# Design review: a minibinder against YlbF/YmcA

The binder covered a largely helical surface of YlbF/YmcA, a Bacillota protein annotated as controlling the competence regulator ComK. That surface mixed aromatic and aliphatic side chains with charged and polar ones. All structures and binding outcomes here were computed, not measured.

Target sequence: MDINKKALELANSIKSSDEFKLMKKSKSQLDKNKNLKRQLDNYIDKKNKLYSNNRIEDASSKLVELNKEYQEFFNLPLVSSYMKSTRDFNNLMEKVYKSIEKELLK

Starting binder, 87 residues: SAEVFAAVVIAIKRKKPPKEVRDIVRSVGRRQGASPEQTEKYVRIVERALSDKDASPNEQIRIVYEKMERAGLDVSEEEFEILLFFL

The predicted pose of the binder on its target:
Amino acid sequence: MDINKKALELANSIKSSDEFKLMKKSKSQLDKNKNLKRQLDNYIDKKNKLYSNNRIEDASSKLVELNKEYQEFFNLPLVSSYMKSTRDFNNLMEKVYKSIEKELLK
Amino acid sequence: SAEVFAAVVIAIKRKKPPKEVRDIVRSVGRRQGASPEQTEKYVRIVERALSDKDASPNEQIRIVYEKMERAGLDVSEEEFEILLFFL
Repeated sequence: MDINKKALELANSIKSSDEFKLMKKSKSQLDKNKNLKRQLDNYIDKKNKLYSNNRIEDASSKLVELNKEYQEFFNLPLVSSYMKSTRDFNNLMEKVYKSIEKELLK
Repeated sequence: SAEVFAAVVIAIKRKKPPKEVRDIVRSVGRRQGASPEQTEKYVRIVERALSDKDASPNEQIRIVYEKMERAGLDVSEEEFEILLFFL
């Protein structure tokens, strides 16, 4: 019971972060453009299938090829902003996970 | 090559044991035509990054990218960011 309450407090702290807010704002702005949203969804679907269906050596080559196909798409300002904000949020989450792991292993 | 780096990123994100990551670097390096010398340089870079128990996976990947770029990897910061997107 207490641990679940602390987990909710952590989630609320994460939601209050600048990283979470910027990622959500960037996604909202991107989603307003139906063409960009469709292209992003297509990229994510292709990438997920690539990972599900291939061993690492083949997946690496196919990922490089896929990213070359989408290079101009990722240069679009709305897409670039969302990609970078997602990276920053993921880095925040990795730090949170690492801090928890480090304390558990003491 | 970009394929070697991409394979390292995937292997780190999948939490593969260091030995398996090294084997993957050698396999992909050979497939992509890297010299044995360049391939072993990449292996050493990966080995050192994975040994840092205080670093998160994304921190290890950043270290690998920076050191491999100094060693001749032709992957721009932009390509690096796309590789990490949704991994």

## S56T

Binder Ser56, in a loop, hydrogen-bonded to and packed against target Glu94. After S56T, the binder was predicted to hold the target more tightly than the starting design did. Threonine kept both interactions and also reached target Lys95, while binder Arg14 gained contact with target Tyr51. The added methyl probably improved packing without sacrificing the hydroxyl. This design became the current lead.

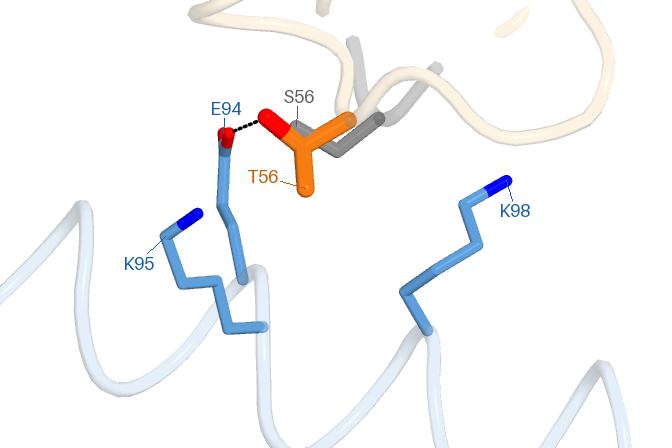
S56T beside target Glu94, Lys95 and Lys98, with the old side chain gray, the new one orange and target residues blue. Dashes in these pictures mark polar contacts in a single prediction; the text follows the consensus of the predictions, so the two can differ.

## E59R

Binder Glu59, in helix 4, only grazed target Lys95. With E59R, predicted binding fell sharply. Arginine found no steady partner, and binder Glu81 lost contact with target Met83. Reversing the charge near a lysine may have been unfavorable even without close contact.

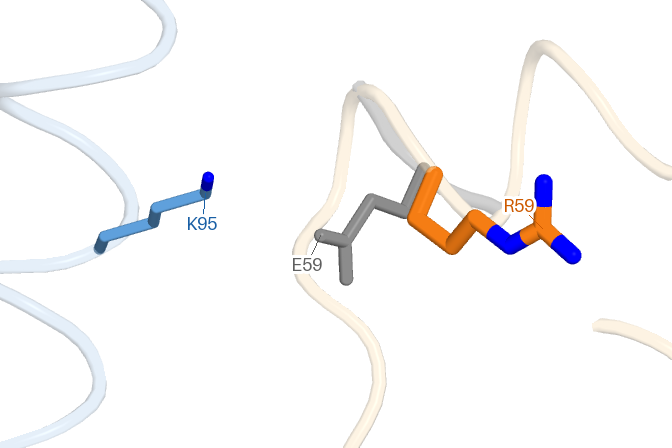
E59R beside target Lys95.

## T56I

Binder Thr56 hydrogen-bonded to target Glu94 and packed against it and Lys95. T56I greatly weakened modelled binding. Isoleucine lay against target Glu94 and Lys98 but made no hydrogen bond. Since both side chains are branched, the missing hydroxyl was the likely cause.

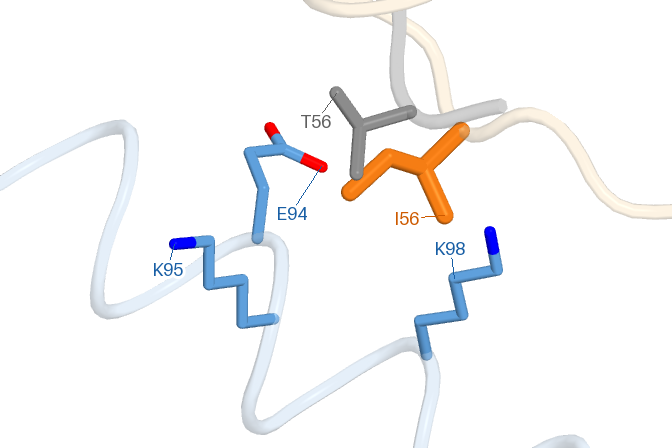
T56I with target Glu94, Lys95 and Lys98.

## K13L and D54F

Binder Lys13 and Asp54 formed salt bridges with target Glu94 and Lys102, respectively. Made together, K13L and D54F were expected to compromise binding severely. Leucine had no steady contact, phenylalanine only brushed target Leu105, and binder Lys53 lost its backbone hydrogen bond to target Lys98. Giving up both charge pairs for so little packing plausibly explained the loss.

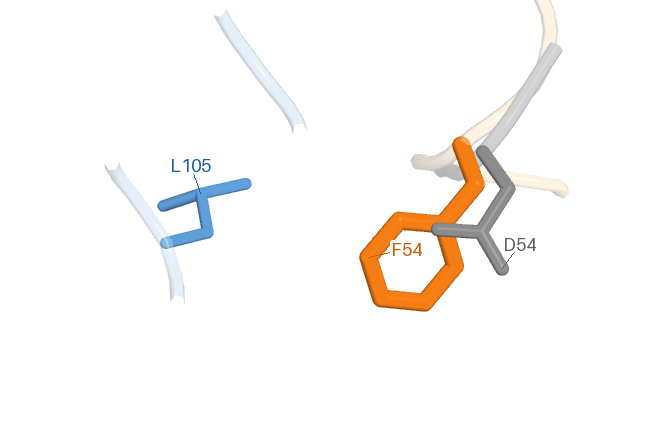
D54F near target Leu105, with the old binder laid onto the new pose.

## E81V

Binder Glu81, in helix 5, packed against target Met83 and Arg87 and formed a salt bridge with the latter. The E81V variant was predicted to bind more weakly than the current lead. Valine kept the packing but not the bridge, and binder Arg62 now lay close to target Arg87. The acid had probably helped offset that concentration of positive charge.

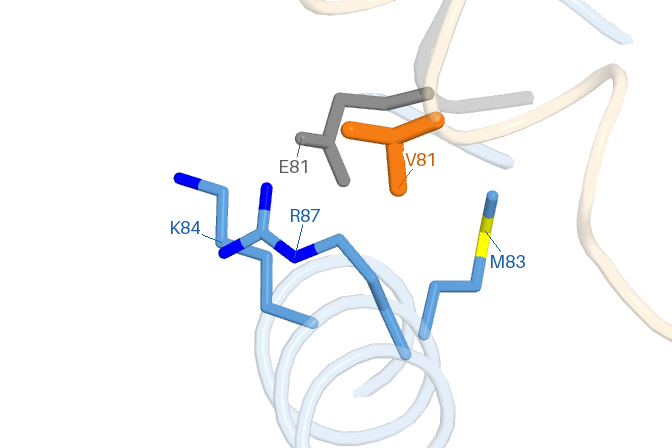
E81V with target Met83, Lys84 and Arg87.

## A7V

Binder Ala7, in helix 1, lightly touched target Ile56 and Ser60. After A7V, the binder was predicted to hold on far more loosely than the current lead. No reliable pose emerged, so contacts could not explain the result. Valine may have been too bulky where the helix approached the target.

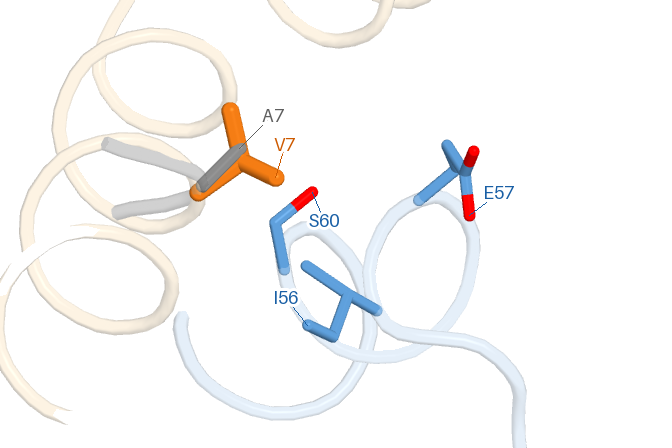
A7V with target Ile56, Glu57 and Ser60.

## E3D

Binder Glu3, in helix 1, packed against target Ser61 and hydrogen-bonded through its backbone to target Ser60. With E3D, computed binding dropped steeply. Aspartate kept the packing but lost the bond. Its poorer fit in helices may have shifted the backbone, though the contacts hardly explained so large an effect.

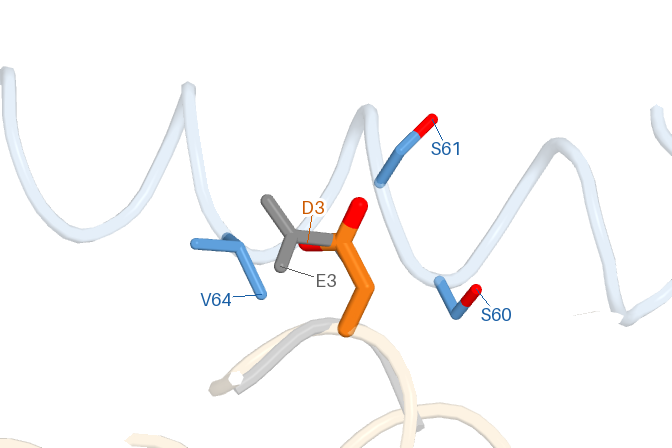
E3D with target Ser60, Ser61 and Val64.

## E81K and F85H

Binder Glu81 paired with target Arg87. Binder Phe85, in the terminal loop, sat among target Leu40, Phe74, Tyr82, Met83 and Thr86, with a backbone hydrogen bond to Lys47. E81K with F85H greatly weakened predicted binding. Lysine placed a positive charge beside target Arg87, while histidine left the aromatic pocket for target Met83, Thr86 and Arg87. Repulsion was a likely contributor, but the two effects could not be separated.

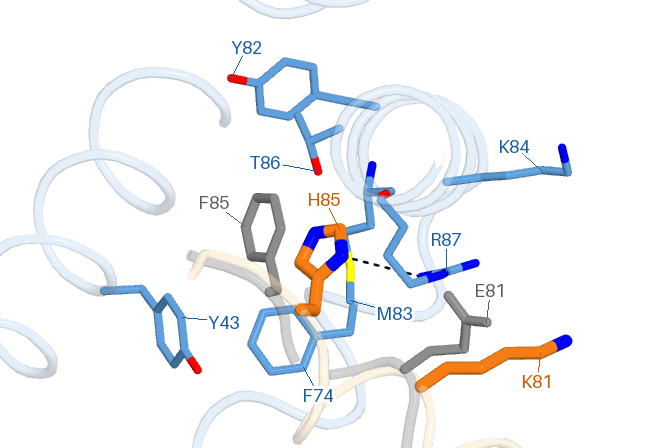
F85H and E81K with target Tyr43, Phe74, Tyr82, Met83, Thr86 and Arg87.

## F86M and L87A

At the binder's C-terminus, Phe86 packed against target Ile44 and Tyr82, and Leu87 against target Tyr51. Together, F86M and L87A were expected to improve binding. Methionine kept both packing partners and added a backbone hydrogen bond to target Lys47, while alanine only skimmed target Lys47 and Tyr51. A slimmer tail may have settled more easily, though neither substitution was tested alone. This design, which retained Thr56, became the current lead.

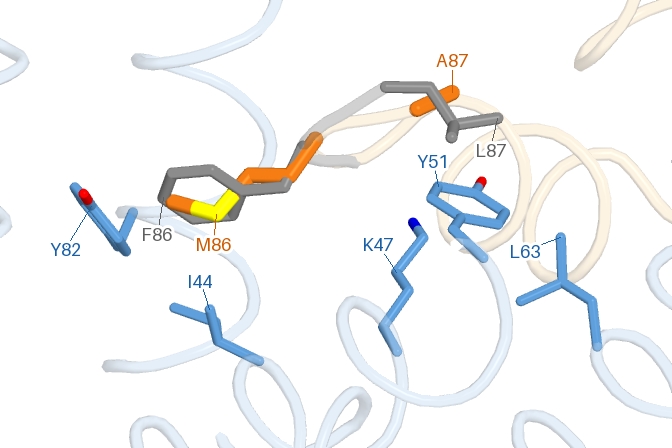
F86M and L87A with target Ile44, Lys47, Tyr51, Leu63 and Tyr82.

## L83I

Binder Leu83, in helix 5, rested on target Leu63. The L83I variant was predicted to bind much more weakly than the current lead. Isoleucine lost that contact and only grazed target Asn67. Binder Phe85 also lost target Leu40 and Lys47, and binder Met86 lost target Ile44. Branching nearer the backbone probably displaced the tail.

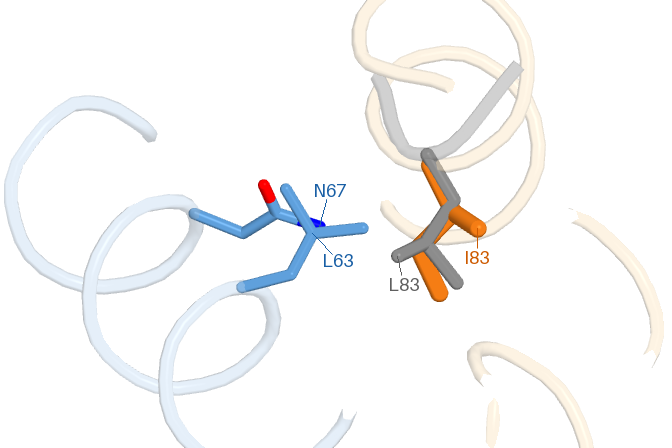
L83I with target Leu63 and Asn67.

## P57M and E81M

Binder Pro57, at the start of helix 4, packed against target Glu94, while binder Glu81 contacted target Met83 and Arg87. After P57M and E81M, the modelled grip was far looser than the current lead's. Binder Met57 made a backbone hydrogen bond to target Glu94, but binder Lys13 and Thr56 lost their polar links to it. Binder Met81 scarcely reached target Met83. Disruption around both target Glu94 and Arg87 probably contributed.

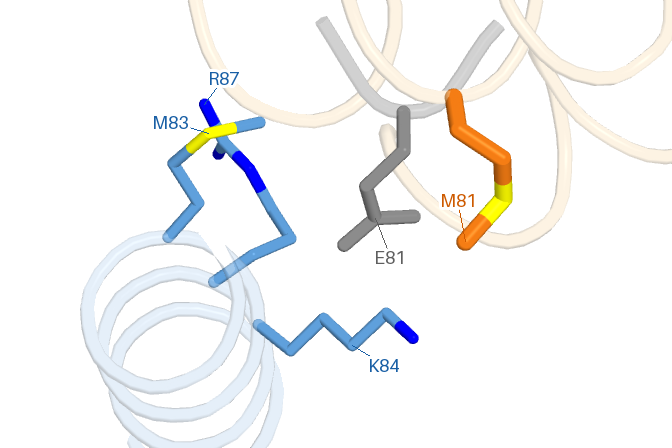
E81M with target Met83, Lys84 and Arg87.

## N58S and E78K

Binder Asn58, in helix 4, hydrogen-bonded to target Asn91 and, through its backbone, to Glu94. Binder Glu78, in helix 5, bonded to target Asn75. With N58S and E78K, predicted binding stayed about level. Serine bonded to both of asparagine's partners. Lysine bonded to target Ser80 and the Phe74 backbone and packed against Phe74, Asn75 and Met83. The new contacts apparently balanced the old, and the current lead was kept.

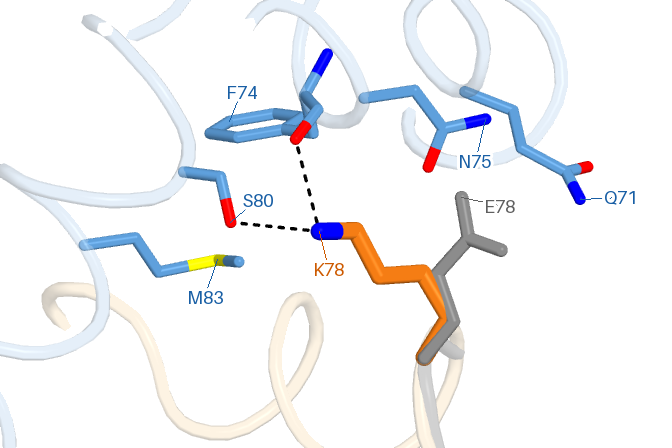
E78K with target Gln71, Phe74, Asn75, Ser80 and Met83.

## N58S and E81M

Binder Asn58 linked target Asn91 and Glu94, and binder Glu81 paired with target Arg87. N58S with E81M greatly weakened computed binding. Serine again kept the hydrogen bonds, but methionine lay against target Met83 and Lys84, away from Arg87. Binder Lys13 also lost its salt bridge. Since serine had been tolerated alongside E78K, losing the acid at position 81 was the likelier cause.

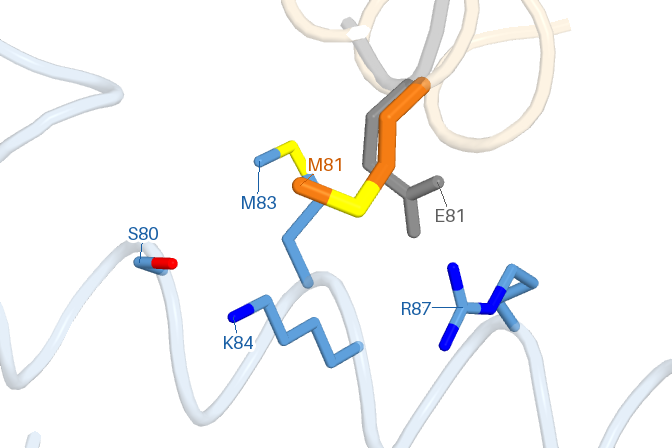
E81M with target Ser80, Met83, Lys84 and Arg87.

## N58Y and L84G

Binder Asn58 bonded to target Asn91 and Glu94, whereas binder Leu84, in helix 5, had no steady target contact. Together, N58Y and L84G were expected to impair binding severely. Tyrosine packed against target Arg87 and lost both bonds, and binder Lys13 and Thr56 lost their polar links to target Glu94. The ring may have been too large for this polar site, while glycine, still without a partner, may have loosened its helix.

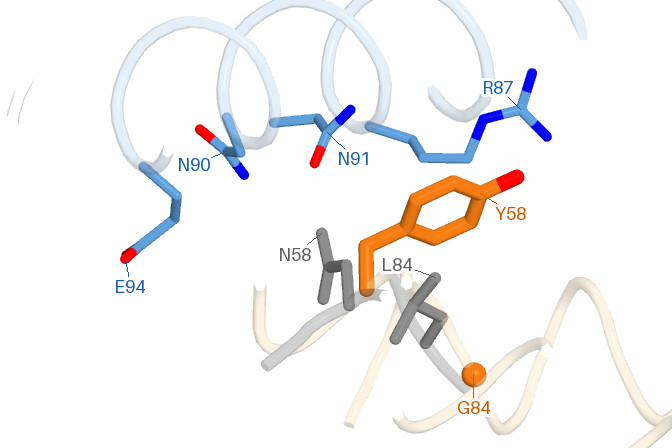
N58Y and L84G with target Arg87, Asn90, Asn91 and Glu94.

## R31K and F85V

Binder Arg31, in helix 2, formed a salt bridge with target Asp58 but lay near target Arg55. Binder Phe85 filled the pocket lined by target Leu40, Tyr43, Phe74 and Tyr82. The R31K and F85V variant was predicted to bind on par with the current lead. Lysine kept the bridge without the like-charge approach. Valine touched only target Met83, Thr86 and Arg87, while binder Leu84 gained target Arg87 and binder Met86 gained target Tyr43. These gains may have offset the lost ring and a lost salt bridge at binder Lys13. The current lead was kept.

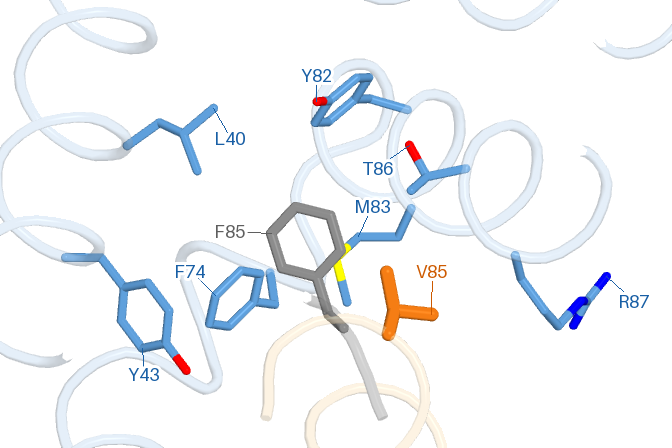
F85V with target Leu40, Tyr43, Phe74, Tyr82, Met83, Thr86 and Arg87.

## E3V and M86D

Binder Glu3 contacted target Ser60 and Ser61, and binder Met86 contacted target Ile44, Tyr82 and Lys47. After E3V and M86D, the binder was predicted to hold on far more loosely. The model gave no dependable pose to interpret. Aspartate would suit the hydrophobic site poorly, but position 3 had also been sensitive on its own.

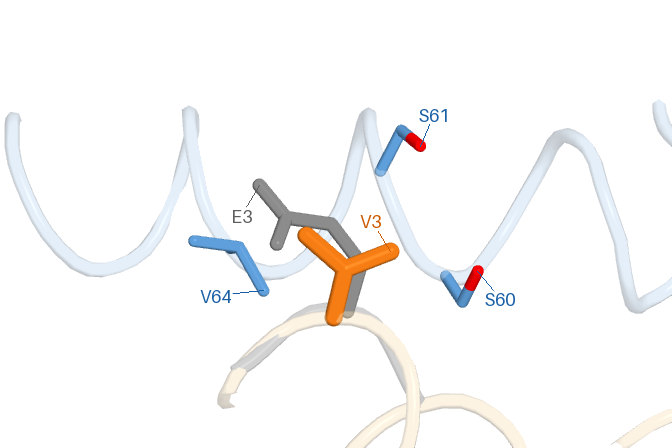
E3V near target Ser60, Ser61 and Val64, with the variant laid onto the earlier design's pose.

## K13R and T56F

Binder Lys13 and Thr56 both engaged target Glu94, by a salt bridge and a hydrogen bond, respectively. With K13R and T56F, predicted binding went down. Arginine made no steady contact, and phenylalanine packed against target Glu94 and Lys98 without bonding. Losing both polar links probably mattered, although their shares were unresolved.

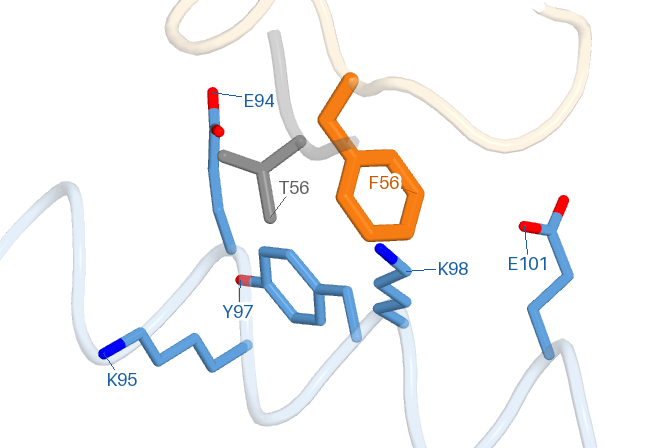
T56F with target Glu94, Lys95, Tyr97, Lys98 and Glu101.

## The final design

The best design carried S56T, F86M and L87A. It had a confidently modelled interface and was predicted to bind better than the starting binder.

Final sequence: SAEVFAAVVIAIKRKKPPKEVRDIVRSVGRRQGASPEQTEKYVRIVERALSDKDATPNEQIRIVYEKMERAGLDVSEEEFEILLFMA

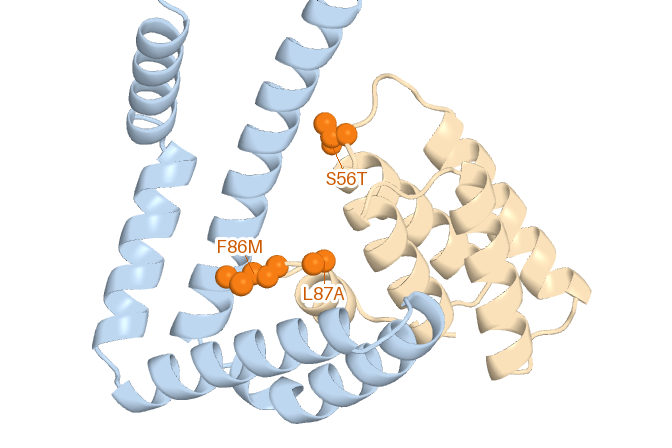
The final complex, with the target pale blue, the binder pale orange and the side chains that differ from the start as orange spheres.

## What this target wants

The predictions favored small polar side chains around target Glu94 and Asn91: a hydroxyl at binder position 56, preferably threonine, and asparagine or possibly serine at 58. They also favored glutamate at binder position 81, facing target Arg87. Every design that replaced it had weaker predicted binding.

On the hydrophobic surface, they favored binder Leu83 against target Leu63, and the Met86 and Ala87 pair near target Ile44, Tyr82 and Lys47. Binder Phe85 packed extensively, yet valine was tolerated there alongside R31K. Position 78 likewise accepted lysine alongside N58S.

In helix 1, the predictions favored keeping binder Glu3 and a small Ala7 near target Ser60. They argued against branching near the backbone at binder positions 7 and 83, positive charge at 59 or 81, and trading the polar contacts around target Glu94 and Lys102 for hydrophobic bulk.